# Fitting a minibinder to a HepT-like ribonuclease

Let's begin with the surface that the binder covered. On our target, a HepT-like ribonuclease domain-containing protein, this was a mostly helical patch where nonpolar side chains lay among aspartates, arginines and a lysine.

The target's sequence: MRGGDPGLYIELMAKAARDAIIFVEGLSDQDFLIDEKTQHAVSMCLIVIGENAKRLFAVAPDAMRGHDDIPWISMARMRDRIAHGYEDLHMGVIWKTVRDDLPPLVKALETMLLSYPDPESSTHDRA

The starting minibinder, 74 residues long: MSEIIERVYNYLMKHPMIGIDIIEDLLKGKEPEEIAKYIGGDPSITLEEIEELAKFVKENPEAGKKLLEELEKQ

Predicted starting complex, target first:
């Protein structure tokens, strides 16, 4: 694995968070609690978010300073809870995380990304 | 005091993944200032409210453990 790219990790977190939000669009909490396919899809998004928070901490902990609006510690722990204890994790916890925690996280990560311009994003602007 | 604790309870139940982390660390004796980082500057809850929760859990660790179980079963 190359020496780490903070912008990539932040971008992967933001994409996974946006995907999870999209996956639950139009569902009630009762709909989500019986929809195992969506539960699994959202849970994988949360794992991606938490894993990349751990990667960002490992390579660029200074990037996290000044972004107190992002719950870095909780996101990293979330990955471990899902990966190692999924059967014991109640889906209401996952539901509330996606509905209440991810929308402000997306906004914060997108703001943070302004400090890490992606060369491929510049290419898209020309298309 | 009961109003502060009620607001903190409502916050934890709305954000149970974060709430689990908060209560676990309070039971381990971590300082409220460190735990405040878990809420990401959310204006719906304050450092003062986290400090009151910390005092409550320190004085009532069995109630803290019961709250943790409740959060985990959301």
């Amino acid at each position: 694995m190359r020496g780490g790219d903070p912008g990539l990790y932040i971008e992967l977190m933001a994409k996974a968070a946006r995907d999870a939000i999209i996956f639950v669009e139009g569902l009630s909490d009762q709909d989500f609690l019986i929809d195992e396919k969506t539960q699994h899809a959202v849970s994988m998004c949360l794992i991606v978010i938490g894993e990349n928070a751990k990667r960002l901490f490992a390579v660029a902990p200074d990037a996290m300073r000044g972004h107190d609006d992002i719950p870095w510690i909780s996101m990293a722990r979330m990955r471990d809870r899902i990966a190692h204890g999924y059967e014991d994790l109640h889906m209401g916890v996952i539901w509330k995380t996606v509905r209440d925690d991810l929308p402000p996280l997306v906004k914060a990560l997108e703001t943070m990304l302004l400090s890490y311009p992606d060369p491929e994003s510049s290419t898209h602007d020309r298309a | 005091m009961s109003e502060i604790i009620e607001r903190v309870y409502n916050y934890l139940m709305k954000h149970p993944m974060i709430g689990i982390d908060i209560i676990e660390d309070l039971l381990k004796g971590k300082e409220p200032e460190e735990i405040a980082k878990y809420i990401g500057g959310d204006p719906s809850i304050t450092l003062e409210e986290i400090e009151e929760l910390a005092k409550f859990v320190k004085e009532n660790p069995e109630a803290g453990k019961k709250l943790l179980e409740e959060l985990e079963k959301q």

At the outset, the binder's helix 2 set P16 and M17 against the target's V93, while its D21, E24 and D25 paired with target arginines R77 and R81. Every structure and binding change here was computed by a model, not measured. A script made each candidate by introducing replacements into the parent sequence, meaning the best design so far.

## 1. G41K + D42F

With the loop replacements G41K + D42F, predicted binding was stronger. The glycine had only grazed the target's D68, whereas the lysine formed a salt bridge and a backbone hydrogen bond with it. The aspartate had no steady partner, but the phenylalanine settled against the target's D69, P71, D101, P104 and L105.

Both make sense beside an acidic, partly nonpolar surface, although we cannot divide the credit. This candidate became the parent sequence.

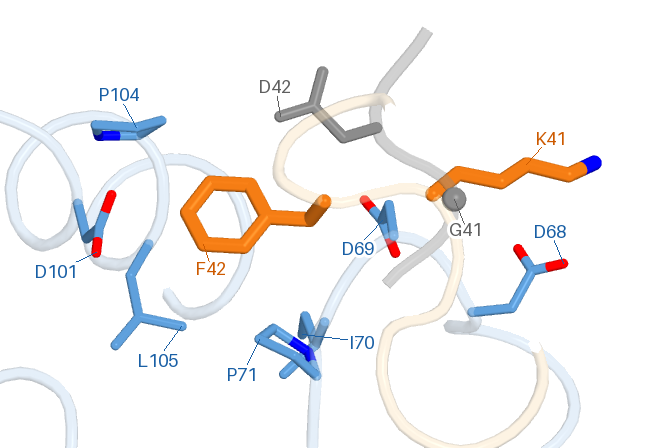
G41K + D42F near target D68, P71, P104 and L105, with the old binder laid onto the new pose, old side chains in gray, new ones in orange and target residues in blue. Dashes in these pictures mark polar contacts in a single prediction; some don't hold up in repeat predictions, and the text doesn't count them.

## 2. I18T + K41P

I18T + K41P came out far behind in the prediction, and the binder could not be placed with confidence. In helix 2, I18 had brushed the target's S74 and D101, while loop residue K41 had held the target's D68. Proline lacks both the charge and the backbone NH, so it may have undone that link, though the threonine could also have contributed.

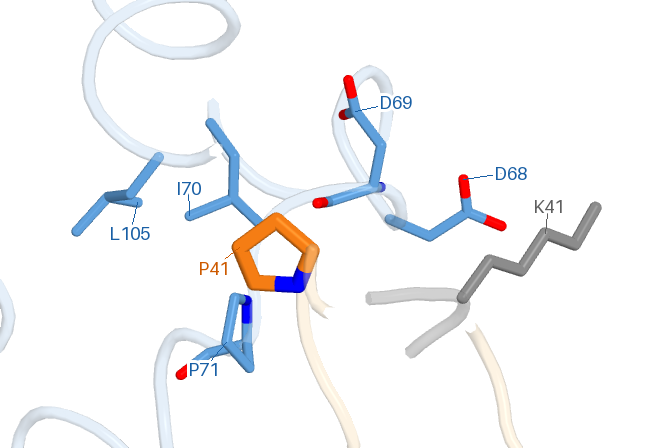
K41P laid onto the parent's pose, near target D68 and D69.

## 3. H15R + F42V

For the loop replacements H15R + F42V, computed binding went down sharply, and no reliable complex emerged. The histidine had hydrogen-bonded to the target's D101, and the longer arginine may not have fitted there. Valine was probably too short to span the target's P71, P104 and L105 as the phenylalanine had.

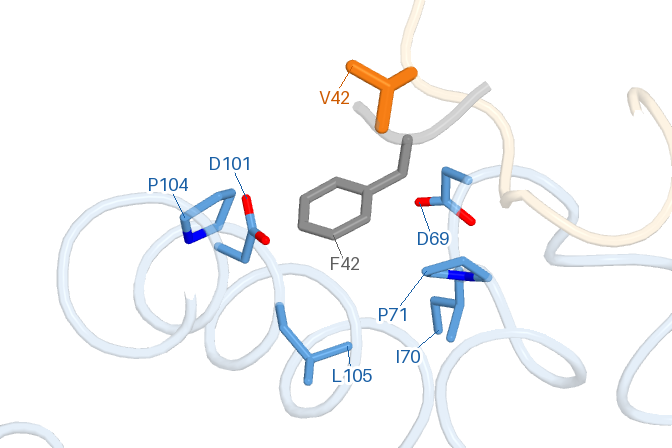
F42V superimposed on the parent's pose, beside target P71, P104 and L105.

## 4. K41E + F42E + P43E + L71I

The candidate carrying K41E + F42E + P43E + L71I was expected to be a far weaker binder. Its placement was uncertain, so we can only reason from the parent. A run of glutamates in this loop would face the target's D68, D69 and D101, inviting repulsion while giving up the salt bridge and the ring. The change in helix 5 was chemically much milder.

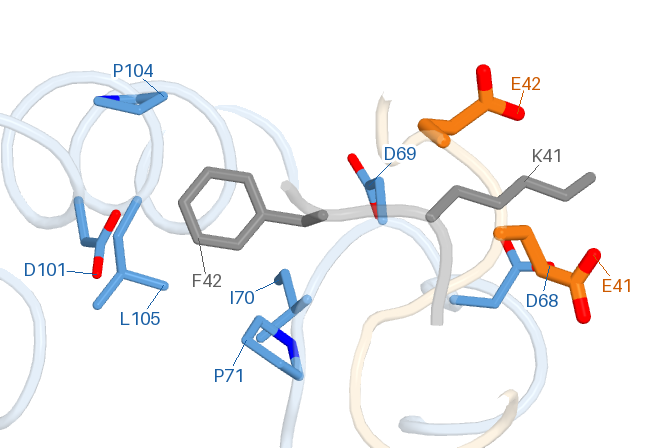
K41E + F42E laid onto the parent's pose, near target D68, D69 and D101.

## 5. M13T + M17I + E72D + K73Q

M13T + M17I + E72D + K73Q was predicted to bind much worse, with no dependable arrangement on the target. In the parent, the backbone of M13 in helix 1 had bonded to target K96, M17 had rested against target M78 and V93, and K73 in helix 5 had met target H90. Threonine and isoleucine branch close to the backbone and may have fitted less well than flexible methionine.

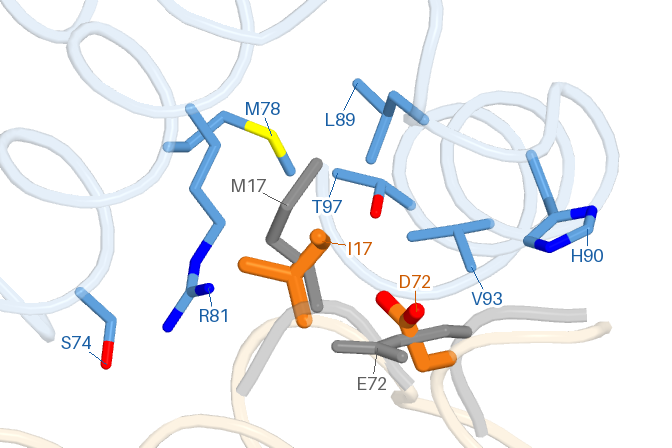
M17I + E72D with target M78, H90 and V93.

## 6. I18V + L71I + E72M + K73S

Computed binding went up with I18V + L71I + E72M + K73S. In helix 2, the smaller valine lay against target P71, where isoleucine had made only glancing contacts. The new residues in helix 5 merely skimmed target H90 and V93.

Elsewhere, the binder's H15 nestled against target D100 and D101 and gained a hydrogen bond to the backbone of D100, while its M13 and M17 let go of target K96 and V93, respectively. This suggests that the binder had reseated itself, though no single replacement can claim the gain. All four were carried into the new parent sequence.

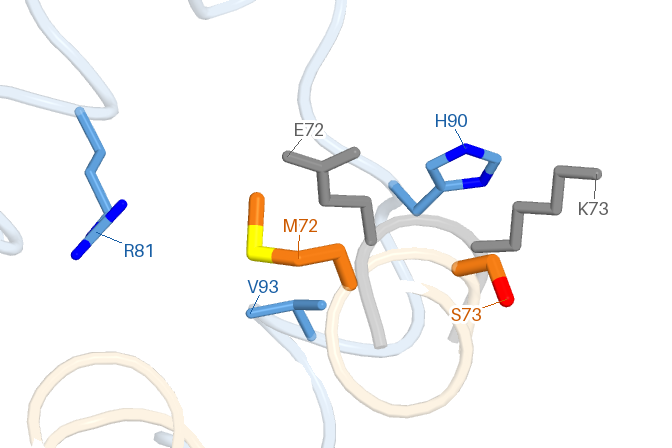
E72M + K73S beside target R81, H90 and V93.

## 7. I5L + V8I + E31P + F42Y

Predicted binding was weaker for I5L + V8I + E31P + F42Y. The first three positions, in helix 1 and a loop, had no lasting target contact before or after. Tyrosine kept target P104 but lost P71, D101 and L105, perhaps because its hydroxyl suited that partly nonpolar site poorly.

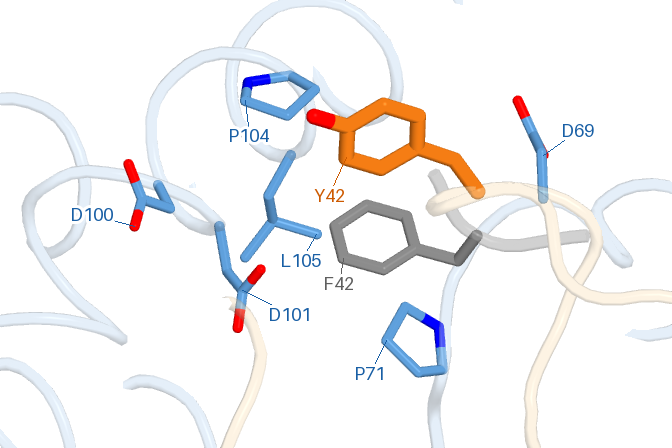
F42Y among target P71, D101, P104 and L105.

## 8. M17L + V18I + D25A + Y38M

M17L + V18I + D25A + Y38M, in helices 2 and 3, came out behind in the prediction. By now the parent's M17 touched target S74, M75, M78, T97 and D101, and leucine kept all but T97. Alanine gave up the salt bridge to target R77, while I18 and M38 preserved contact with target P71 and I73. The losses at binder positions 17 and 25 were plausible causes.

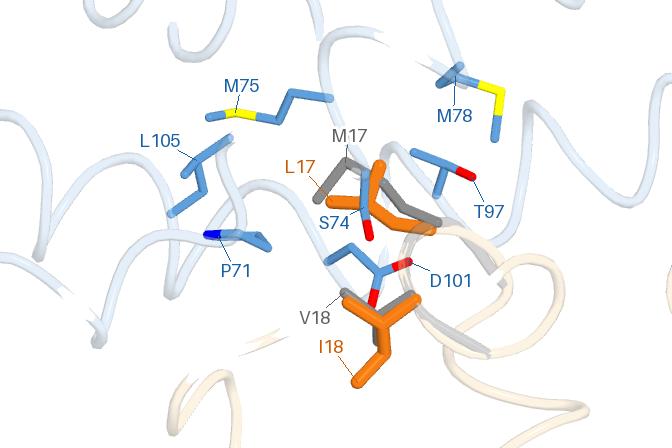
M17L + V18I near target P71, M75, M78 and T97.

## 9. M17I + D21L + F42H + S73D

With M17I + D21L + F42H + S73D, computed binding fell a long way. Isoleucine lacked the methionine's backbone hydrogen bond to target D101. Leucine still touched target R77 but could not reproduce the aspartate's salt bridges, and histidine found none of the phenylalanine's partners. The binder's D73 gained a hydrogen bond to target H90, apparently too little to compensate.

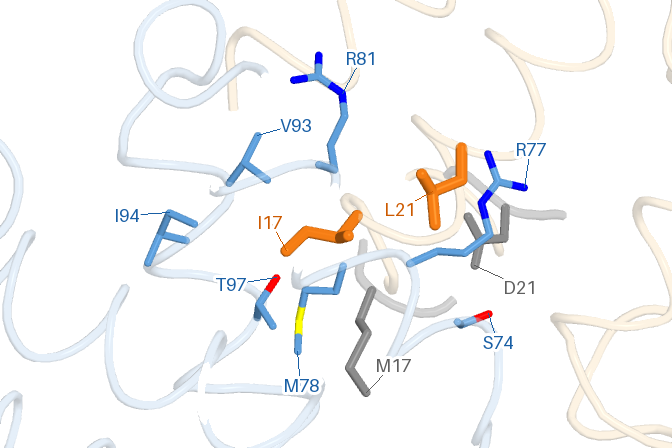
M17I + D21L facing target S74, R77, M78 and R81.

## 10. M17F + V18I + I22V + F42K

M17F + V18I + I22V + F42K was expected to be a weaker binder. The ring at position 17 reached different target neighbors, including I82, L89 and I94, but the backbone bond to target D101 disappeared. Lysine at 42 only brushed target D69, while contacts at binder positions 18 and 22 were unchanged. The new packing seemingly did not make up for what was lost.

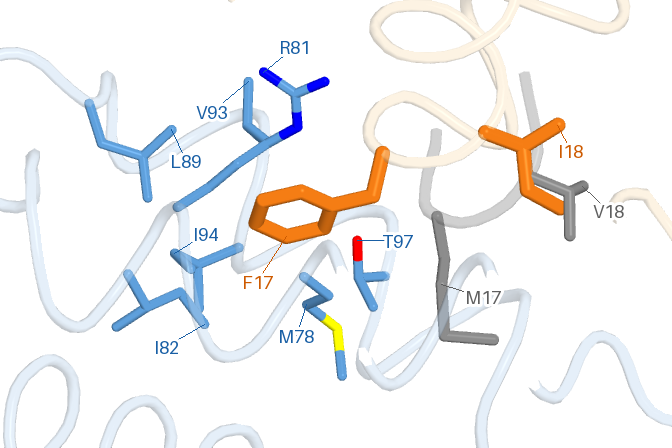
M17F + V18I with target M78, I82, L89 and I94.

## 11. K14H + P16I

K14H + P16I, where helix 1 turned into helix 2, was predicted to bind worse. The lysine had leaned on target D100, which histidine scarcely reached. Isoleucine kept the proline's partners and added target T97 and a backbone bond to D101. Between them, however, the binder's H15 lost its hold on target D100, which may have mattered more.

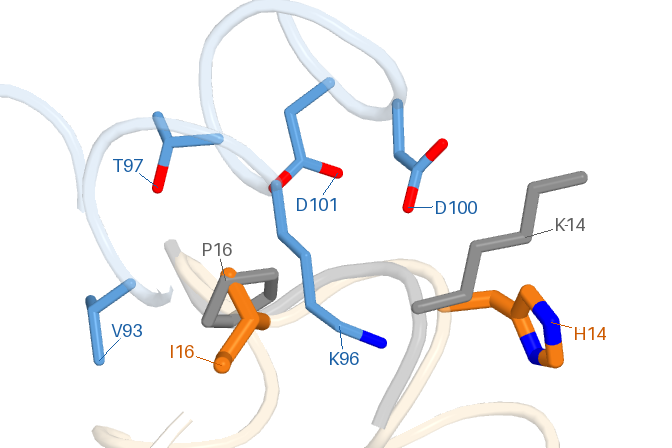
K14H + P16I near target V93, K96, D100 and D101.

## 12. K41G + I71L + M72E + S73K

K41G + I71L + M72E + S73K restored four starting residues, and predicted binding was much weaker. The local contacts did not explain it. K41 had no steady partner in this parent, whereas glycine made a backbone bond to target D69, and K73 regained target H90. Farther off, the binder's M17 lost target S74 and M75, and its H15 lost the bond to target D100, hinting at a broader shift.

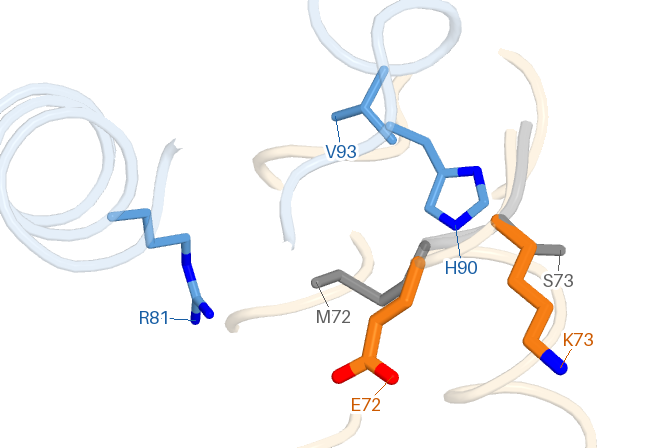
M72E + S73K beside target H90 and V93.

## 13. P16R + M17K + K30E + K37D

The prediction put P16R + M17K + K30E + K37D far behind, without a trustworthy complex. The parent's P16 and M17 had covered nonpolar target residues, including V93, M75 and M78, where burying charges would probably be costly. Any relief from moving the positive charge of loop residue K30 away from target R77 was hidden, as was the effect of K37D in helix 3.

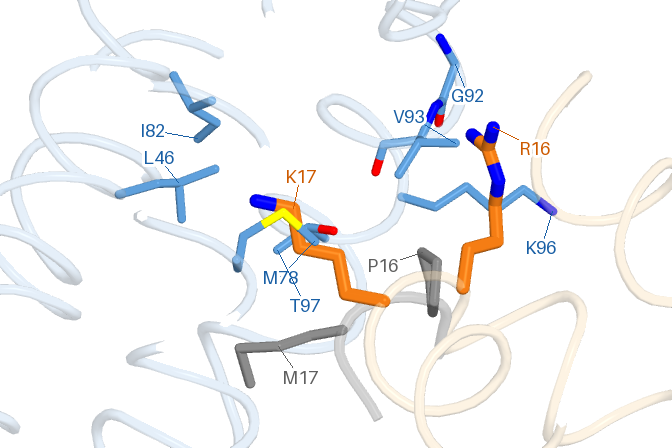
P16R + M17K laid onto the parent's pose, near target M78, V93 and K96.

## 14. K14Y + E24Q + S73H + Q74M

Computed binding went down for K14Y + E24Q + S73H + Q74M. Tyrosine loosened the contact with target D100, and neutral glutamine lost the salt bridge to target R81. At the binder's tail, histidine met target H90 and methionine added target V93, but the backbone bond to target G92 vanished. The lost polar interactions may have outweighed the extra packing.

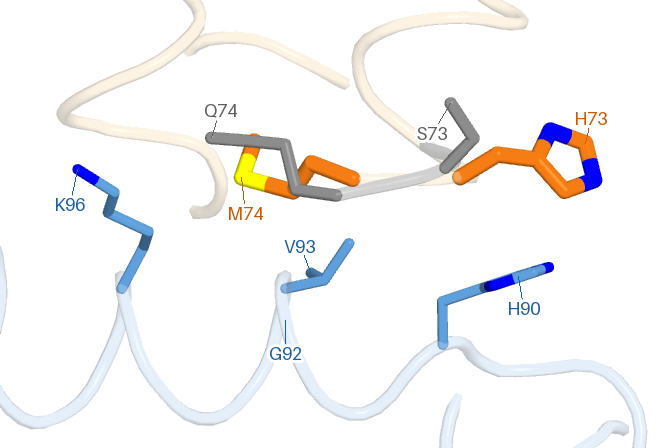
S73H + Q74M alongside target H90, G92, V93 and K96.

## 15. Y9R + K28N

Y9R + K28N left predicted binding about the same. These positions, in helices 1 and 2, made no persistent contact with the target in either form, which probably explains the tolerance. The parent sequence was retained.

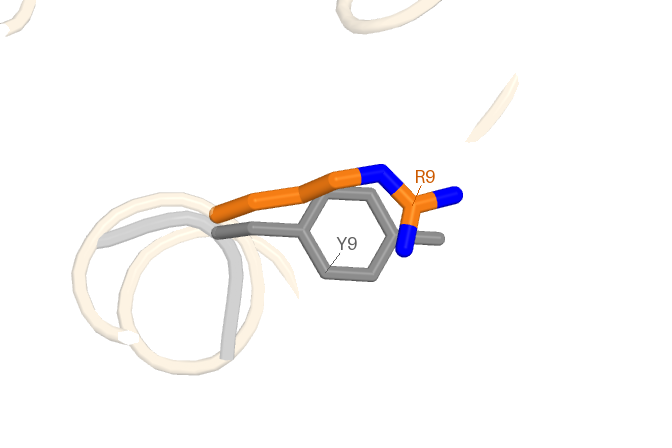
Y9R, with no target residue close enough to be drawn.

## 16. D21P + I39V

The D21P + I39V candidate was predicted to bind worse. Proline stayed against target S74 and R77 but lost the aspartate's hydrogen bond and its salt bridges to target R77 and R81. It may also have strained helix 2. Position 39, in helix 3, remained at the fringe of the interface, so the proline was the likelier cause.

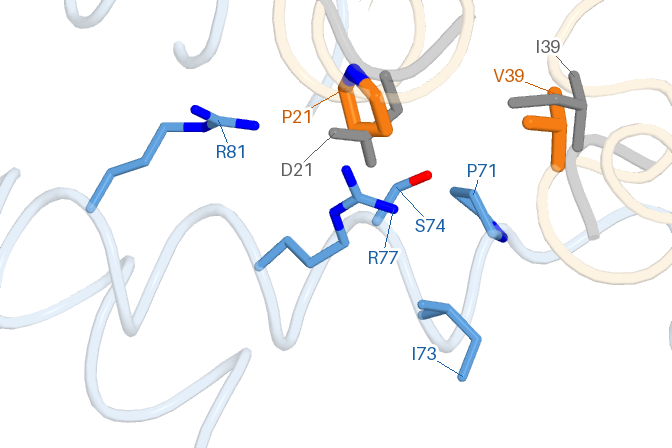
D21P + I39V near target P71, S74, R77 and R81.

## 17. H15N + I35G + I45V + S73K

H15N + I35G + I45V + S73K was expected to be a much weaker binder. Asparagine only grazed target D101, giving up the histidine's hydrogen bonds. The other replaced positions had little or no target contact, though glycine could have loosened helix 3. That helix appeared to shift, as its E34 met target P71 and W72 while its Y38 left target I73.

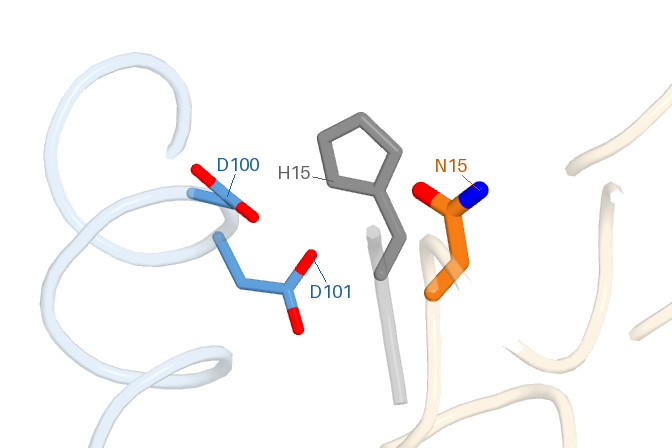
H15N beside target D100 and D101.

## What this target wanted from a binder

The best design was candidate 6, carrying I18V + G41K + D42F + L71I + E72M + K73S relative to the start. It was predicted to bind far better than the starting design, with a confidently modelled interface.

Its sequence: MSEIIERVYNYLMKHPMVGIDIIEDLLKGKEPEEIAKYIGKFPSITLEEIEELAKFVKENPEAGKKLLEEIMSQ

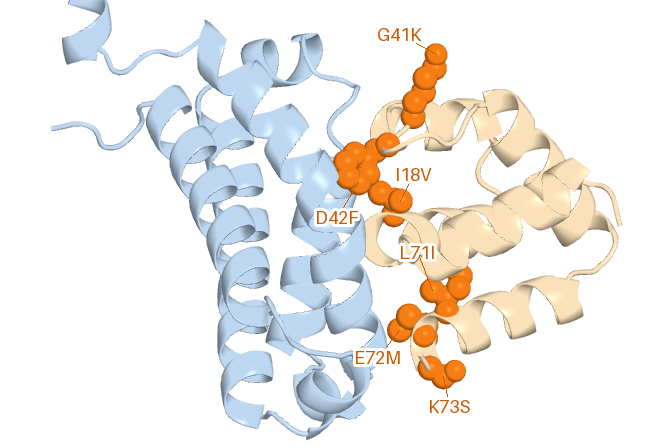
The whole final complex, with the target in pale blue, the binder in pale orange and side chains that differ from the start as orange spheres.

So what should we take away? The predictions favored two nonpolar anchors on the binder: a flexible methionine at 17, against target M75, M78 and T97, and a phenylalanine at 42, across target P71, P104 and L105. The compact P16 and V18 flanked the methionine.

Around those anchors, they favored matched polar groups. The binder's H15 hydrogen-bonded to target D100 and D101, with K14 alongside, and its acidic D21, E24 and D25 answered target R77 and R81. At the edges, the binder's Y38 covered target I73, and its Q74 bonded to the backbone of target G92.

The predictions disfavored candidates that put charge at either anchor, made loop positions 41 to 43 acidic, removed the acids of helix 2, or placed proline at 21 or 41. Every candidate that replaced H15, M17 or F42 fell behind, even with a similar side chain. Because replacements always came in groups, these preferences remain inferences about the individual positions.